# A nanobody against a DUF4911 protein from Nitrospinota

The target was a DUF4911 domain-containing protein from Nitrospinota, possibly one domain of a longer chain. Its site combined a largely hydrophobic helical surface, edged by glutamates, with an adjoining loop.

Target sequence: MTTAPTETVQLRYEVETKDIAYIVSIFECYENFAIVRTIDRSRGWIELITAPHFVEETITMMKALASEISLRRIEDSES

Starting nanobody: QVQLQQSGGGLVQAGGSLRLSCAASGRTLRYMPIGWFRQAPGKEREFVGGIIAFLGSITYADSVRGRFTISRDDAKATVYLQMNSLKPEDTAVYYCATSRRPSLSPNEEDYAIWGQGTQVTVSS

In silico complex, binder last:
């Protein structure tokens, strides 16, 4: 029987394409609290798919990462 | 895969100091929550302290606060446990481990990858 959350939150970021694999590797160190999906590789658009409970932790990680690489958060309505 | 390689340790007289090292292979140490645990003979494994570098957060168990210090060298991907004012009751096998989440926990079940362990013996 599964108790996984039924809802998710998507946090979207623009990053440099060369850094996508790095970001993926960081989140793979953790047990499934957030998943990195590439929206548009040529524009460096990615999304982090997480549960509502983990949103603050995910944002905090991305803010810390912003001190190392170029990234910015983008609006939710974009696709 | 992340691997943790420990070094340091050994025999020291009470009141002495030792520094333990925990090196992460090929990984971004800043984003790896590192916890230190120890296990004395016949005892359960207990949390000693830990670091989450990207949060600027360092935590110590009450029994070692003020005597042990955790630091890091990101260029070497290594976390250190500096142990000062050592007591015979600090004798144990010390382990470093990475957390399953971007947080620290005193519960060993919340840690995914463990170092091999380092013996510390403090003689009276």

Residues are numbered sequentially along each chain, without an antibody numbering scheme. Each effect reported here rests on an assessment of a predicted complex, so structures and outcomes alike were computed, not measured.

At the start, the binder's CDR1 loop lay against target Ile26, Tyr30, Ala64, Leu65 and Glu68. CDR2 met target Thr60, Met61 and Ala64, while CDR3 reached target Tyr30, Glu31, Phe33 and nearby helical residues. All mutations were in the binder, and each design was compared with the parent sequence, meaning the best design up to that point.

## CDR1 and CDR3 around the target loop

For p.Met32Ile + p.Glu108Pro, the predicted consequence for complex formation was a gain. Binder Met32 had only grazed target Tyr30, whereas isoleucine packed against both Cys29 and Tyr30. Position 108, in CDR3, made no steady contact in either form. Elsewhere, binder Arg27 gained a salt bridge to target Glu68. A compact, branched side chain may have fitted better at 32, although neither mutation was tested alone. This design became the parent sequence.

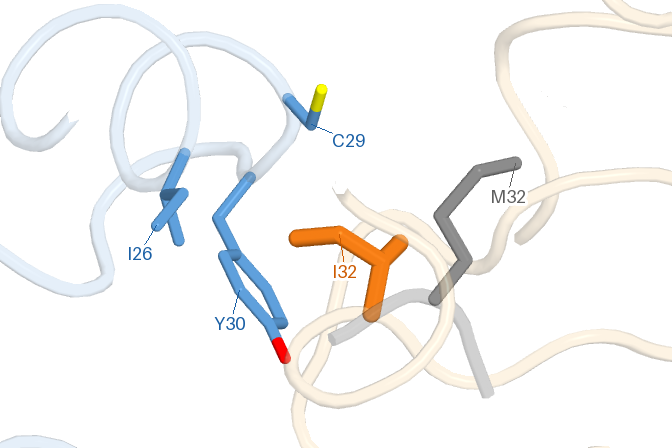
Position 32 in p.Met32Ile beside target Ile26, Cys29 and Tyr30, with the old side chain gray, the new one orange and target residues blue. Only one of the repeated predictions is pictured each time, with dashes for its possible hydrogen bonds; the discussion ignores those that don't recur across predictions.

Set against the new parent sequence, p.Arg30Ile + p.Pro102Gly was predicted to be inferior. Binder Arg30 had hydrogen-bonded to target Ser67 and formed a salt bridge with Glu68, and isoleucine could do neither. Glycine gave up the packing of binder Pro102 on target Tyr30, Phe33, Phe54 and Glu57. Binder Arg100 also lost its backbone hydrogen bond to target Glu31. Either mutation could have been responsible.

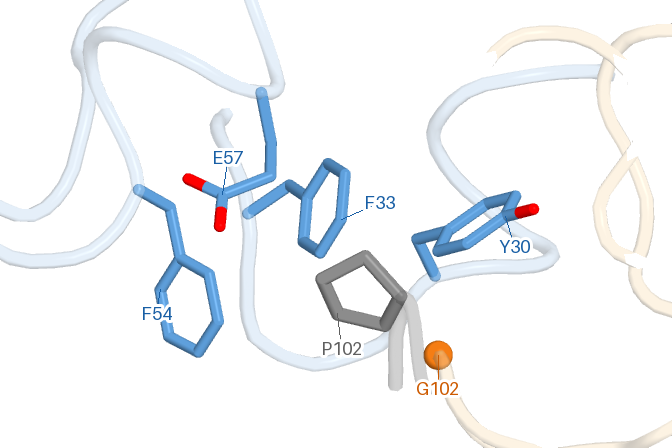
The p.Pro102Gly mutation beside target Tyr30, Phe33, Phe54 and Glu57.

The mutation p.Tyr31Leu was a large loss for predicted binding. Binder Tyr31 had packed against target Ile26, Met61, Ala64, Leu65 and Glu68, and hydrogen-bonded to Glu68 and, through its backbone, to Tyr30. The leucine design could not be placed reliably on the target. Leucine is hydrophobic but lacks the broad ring and hydroxyl that probably suited this surface.

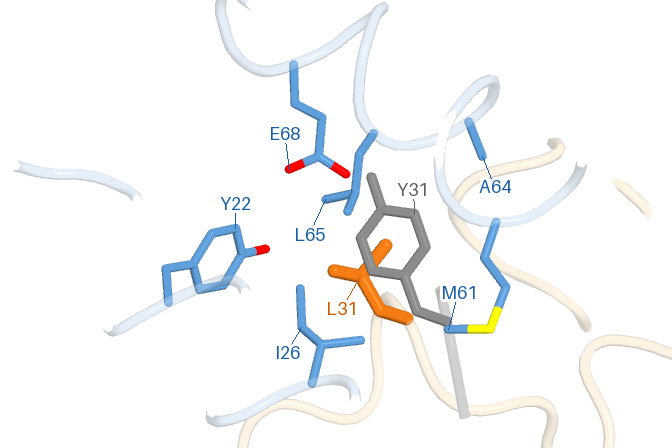
The p.Tyr31Leu mutation among target Tyr22, Ile26, Met61, Ala64, Leu65 and Glu68.

With p.Arg30Gly + p.Arg100Pro, modelled binding deteriorated sharply, and no dependable complex emerged. Both binder arginines had formed salt bridges, Arg30 with target Glu68 and Arg100 with target Glu31. Proline also lacks the amide hydrogen that a backbone uses to donate hydrogen bonds, which may have disturbed the backbone pairing with Glu31.

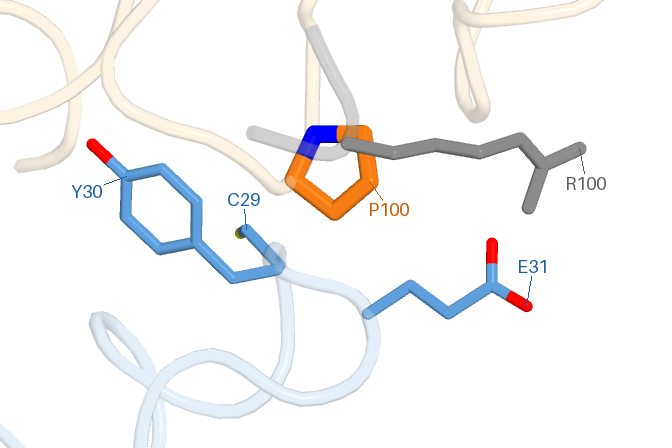
The p.Arg100Pro mutation, laid onto the parent pose, near target Cys29, Tyr30 and Glu31.

Against the target, p.Ile32Ser was predicted to perform far worse than the parent sequence, and its position was uncertain. Small, polar serine presumably could not replace the hydrophobic packing of binder Ile32 on target Cys29 and Tyr30.

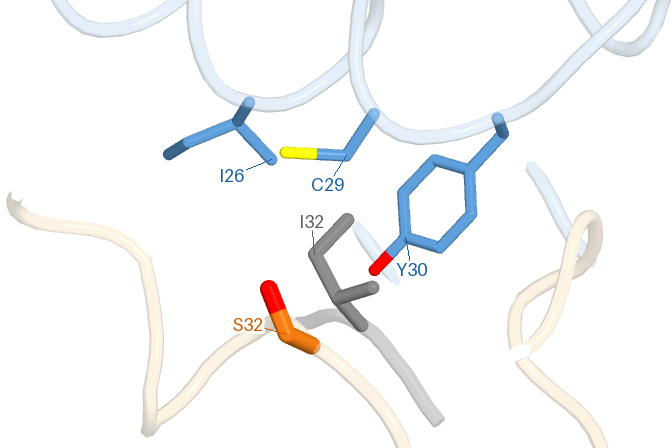
The p.Ile32Ser mutation beside target Ile26, Cys29 and Tyr30.

## The helical surface

With p.Arg27Phe, the binder's predicted hold loosened. Binder Arg27, in CDR1, had packed on target Tyr22, hydrogen-bonded to it through the backbone and formed a salt bridge with Glu68. Phenylalanine removed the positive charge, a possible cause, but the complex was too uncertain to interpret.

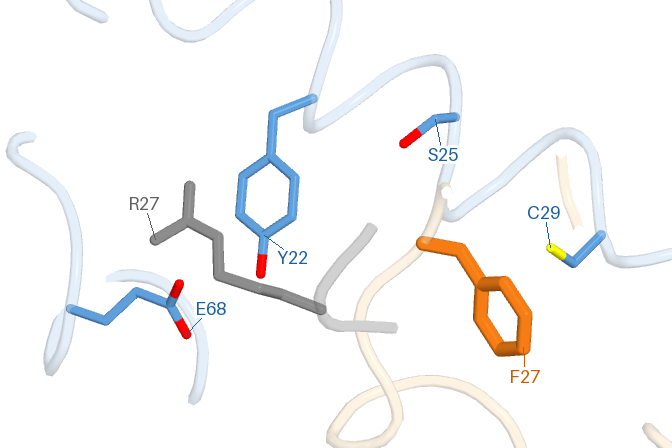
The p.Arg27Phe mutation, laid onto the parent pose, near target Tyr22, Ser25, Cys29 and Glu68.

For p.Phe54Leu, the computed consequence was a large loss, with no convincing binding arrangement. Binder Phe54, in CDR2, had rested on target Thr60 and Met61. Aromatic rings pack well against methionine, and the smaller leucine may have covered this patch poorly.

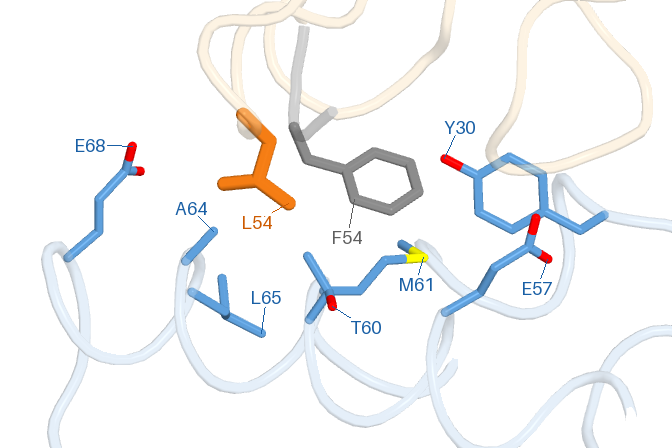
The p.Phe54Leu mutation near target Tyr30, Glu57, Thr60, Met61, Ala64, Leu65 and Glu68.

## The region of target Cys29 to Phe33

Set against the parent sequence, p.Arg101Phe was predicted to bind better. Binder Arg101, in CDR3, had only brushed target Tyr30, while phenylalanine packed on Glu31, plausibly along the nonpolar part of that residue. The gain came even though binder Arg30 lost its salt bridge to target Glu68. This design became the parent sequence.

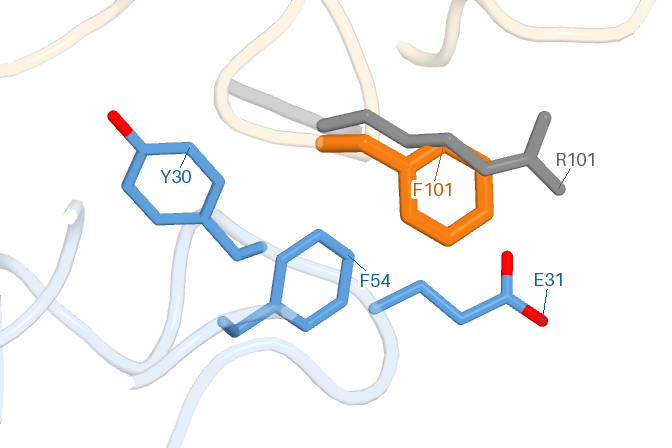
The p.Arg101Phe mutation near target Tyr30, Glu31 and Phe54.

The mutation p.Ser99Gly was a large loss for modelled binding and left the complex ill defined. Binder Ser99 had made only glancing contact with target Cys29 and Tyr30, too little to explain this. Glycine may have made the base of CDR3 too flexible.

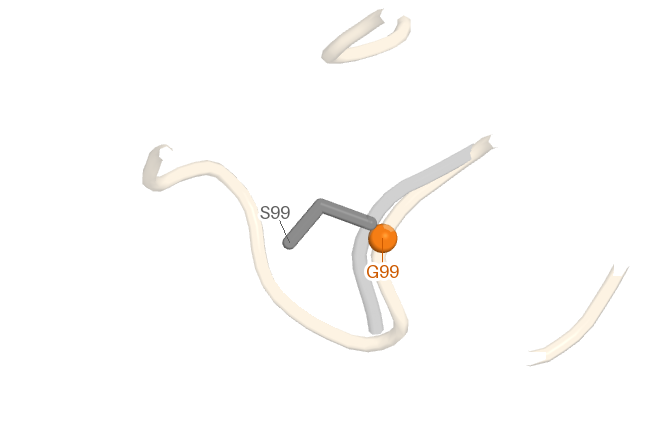
The p.Ser99Gly mutation, laid onto the parent pose, with no target residue close enough to draw.

Relative to the parent sequence, p.Thr28Tyr + p.Ile32Thr made predicted binding deteriorate greatly. In CDR1, binder Tyr28 packed on target Ser25 and Cys29 and hydrogen-bonded to Ser25, where threonine had merely skimmed Tyr22. However, binder Thr32 no longer packed on target Cys29, and binder Arg30 lost a hydrogen bond to the backbone of target Ala64. The result agreed with that for serine at 32, although Tyr28 could have contributed despite its new contacts.

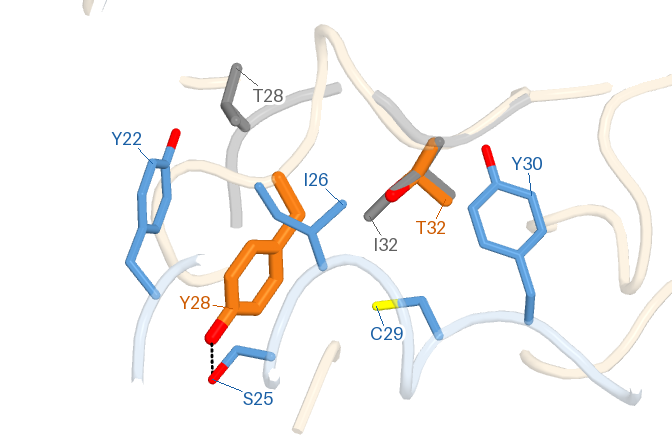
The p.Thr28Tyr + p.Ile32Thr mutations beside target Tyr22, Ser25, Ile26, Cys29 and Tyr30.

The p.Pro102Phe design was predicted to perform worse than the parent sequence. Binder Pro102 had packed on target Tyr30, Phe33 and Phe54. The larger ring kept Phe33 but exchanged the other two for Glu57 and Met61, and binder Phe101 came away from target Glu31. The ring may have been too bulky for proline's niche.

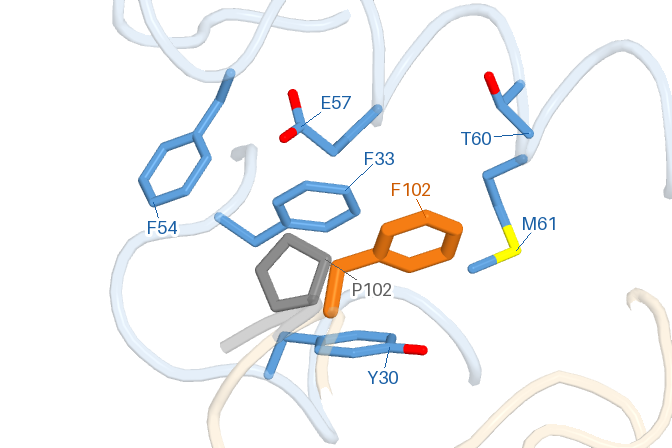
The p.Pro102Phe mutation among target Tyr30, Phe33, Phe54, Glu57, Thr60 and Met61.

## Across the three binding loops

With p.Arg27Ala, the predicted hold loosened greatly. In this parent sequence, binder Arg27 had no steady target contact, nor did alanine, so the contacts did not explain the result. Long-range attraction to the acidic site, or an effect on CDR1 shape, remained possible.

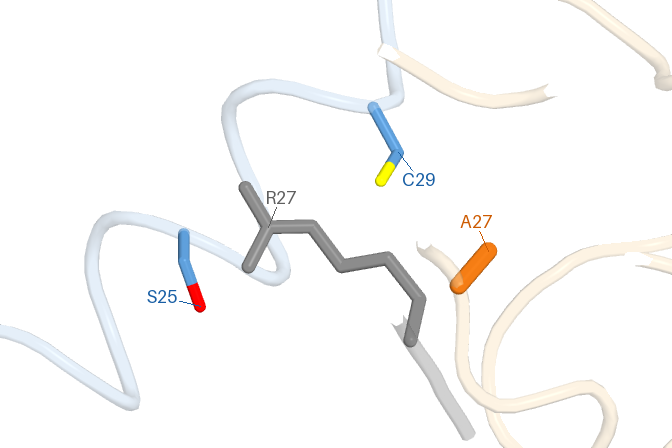
The p.Arg27Ala mutation near target Ser25 and Cys29.

For p.Pro33Lys + p.Ser99Val, the predicted consequence was a large loss, and the binder found no clear placement. Lysine replaced the rigid binder Pro33, which had packed on target Tyr30, with a long, charged chain. Valine added branching at the base of CDR3. Either could have distorted the fit.

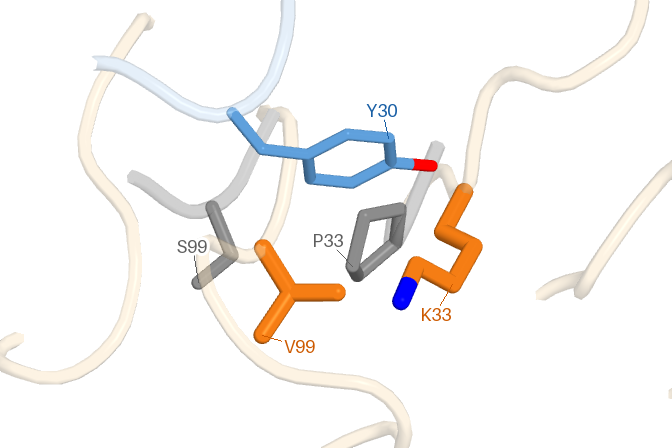
The p.Pro33Lys + p.Ser99Val mutations near target Tyr30.

Set against the parent sequence, p.Arg27Thr + p.Tyr31Trp was inferior in predicted binding. Binder Thr27 only grazed target Cys29. Binder Trp31 kept the packing on target Ile26, Ala64 and Leu65 and gained a hydrogen bond to Tyr22, but lost the Met61 packing and the Glu68 hydrogen bond. Binder Arg30 traded its hydrogen bonds for a salt bridge to target Glu68. Since other replacements of Arg27 had also fared poorly, tryptophan could not be singled out.

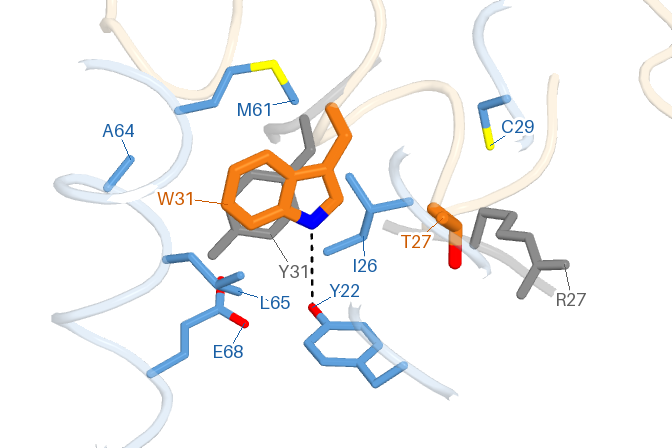
The p.Arg27Thr + p.Tyr31Trp mutations near target Tyr22, Ile26, Cys29, Met61, Ala64, Leu65 and Glu68.

The pair p.Arg30Leu + p.Leu55Gln was a large loss for computed binding and yielded no trustworthy complex. Leucine could not supply binder Arg30's hydrogen bonds to target Ser67 and the Ala64 backbone. In CDR2, polar glutamine replaced a leucine that had packed on target Glu57 and Thr60. The two effects could not be separated.

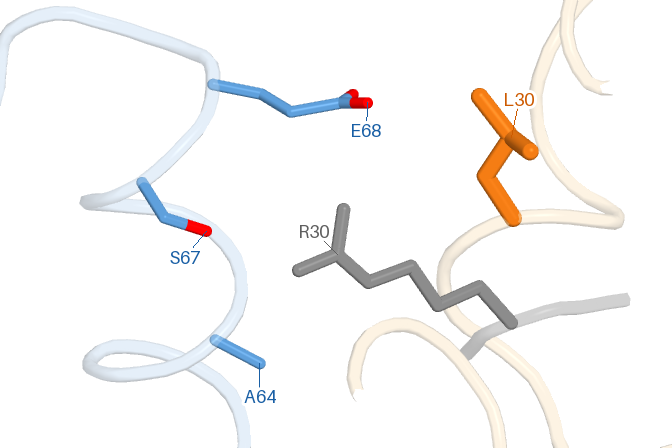
The p.Arg30Leu mutation beside target Ala64, Ser67 and Glu68.

With p.Tyr31Arg + p.Pro33Thr, predicted binding deteriorated severely, and the binder's orientation was unresolved. Arginine would have brought a charge to the hydrophobic surface of target Ile26, Met61 and Leu65. Threonine removed the proline ring that had rested on target Tyr30 and probably stiffened CDR1.

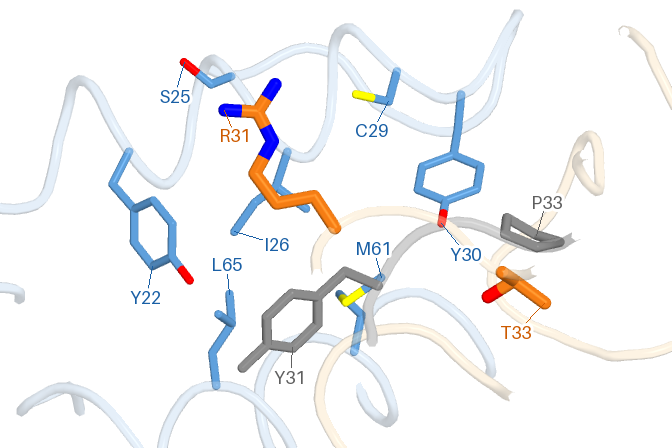
The p.Tyr31Arg + p.Pro33Thr mutations near target Tyr22, Ser25, Ile26, Cys29, Tyr30, Met61 and Leu65.

Against the target, p.Pro102Ile was predicted to perform better than the parent sequence. Isoleucine kept proline's packing on target Tyr30, Phe33 and Phe54 and added Glu57, while binder Tyr31 regained packing on target Glu68. Taken with glycine and phenylalanine, this suggested a niche suited to a medium-sized aliphatic side chain. The mutation was kept.

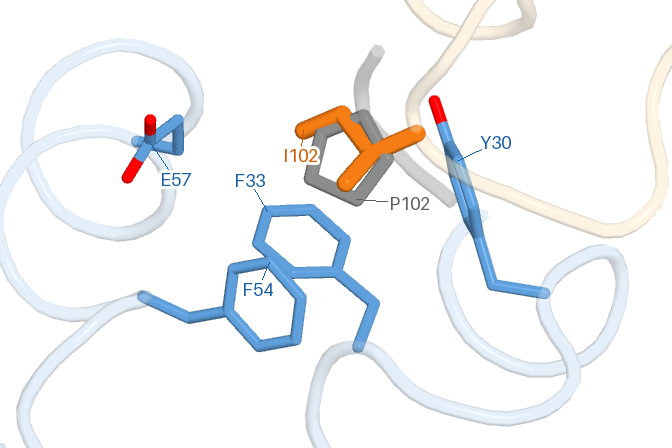
The p.Pro102Ile mutation among target Tyr30, Phe33, Phe54 and Glu57.

## The whole interface

The best design carried p.Met32Ile + p.Arg101Phe + p.Pro102Ile + p.Glu108Pro. Its interface was modelled with confidence, and its predicted binding was far better than at the start.

Final nanobody: QVQLQQSGGGLVQAGGSLRLSCAASGRTLRYIPIGWFRQAPGKEREFVGGIIAFLGSITYADSVRGRFTISRDDAKATVYLQMNSLKPEDTAVYYCATSRFISLSPNPEDYAIWGQGTQVTVSS

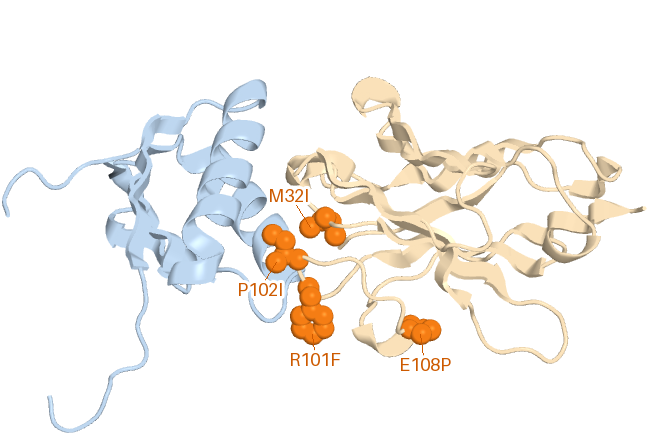
The final complex, with the target pale blue, the binder pale orange and side chains that differ from the start as orange spheres.

The predictions favored a hydrophobic center with well-fitted side chains. On the target's helices, that meant binder Tyr31 across Ile26, Met61, Ala64 and Leu65, and binder Phe54 on Thr60 and Met61. Around the target's loop, it meant binder Ile32 against Cys29 and Tyr30, binder Ile102 among the aromatic rings, and binder Phe101 on Glu31.

At the rim, they favored keeping binder Arg27 near target Glu68 and Ser99 at the base of CDR3, although contacts did not fully explain either preference. Support for binder Arg30 by target Ser67, Arg100 by target Glu31, Pro33 and Leu55 came only from paired mutations. The changes to avoid, on these predictions, were leucine in place of the rings at binder positions 31 and 54, small polar residues at 32, glycine at 99, a bulky aromatic at 102 and removal of the rim arginines.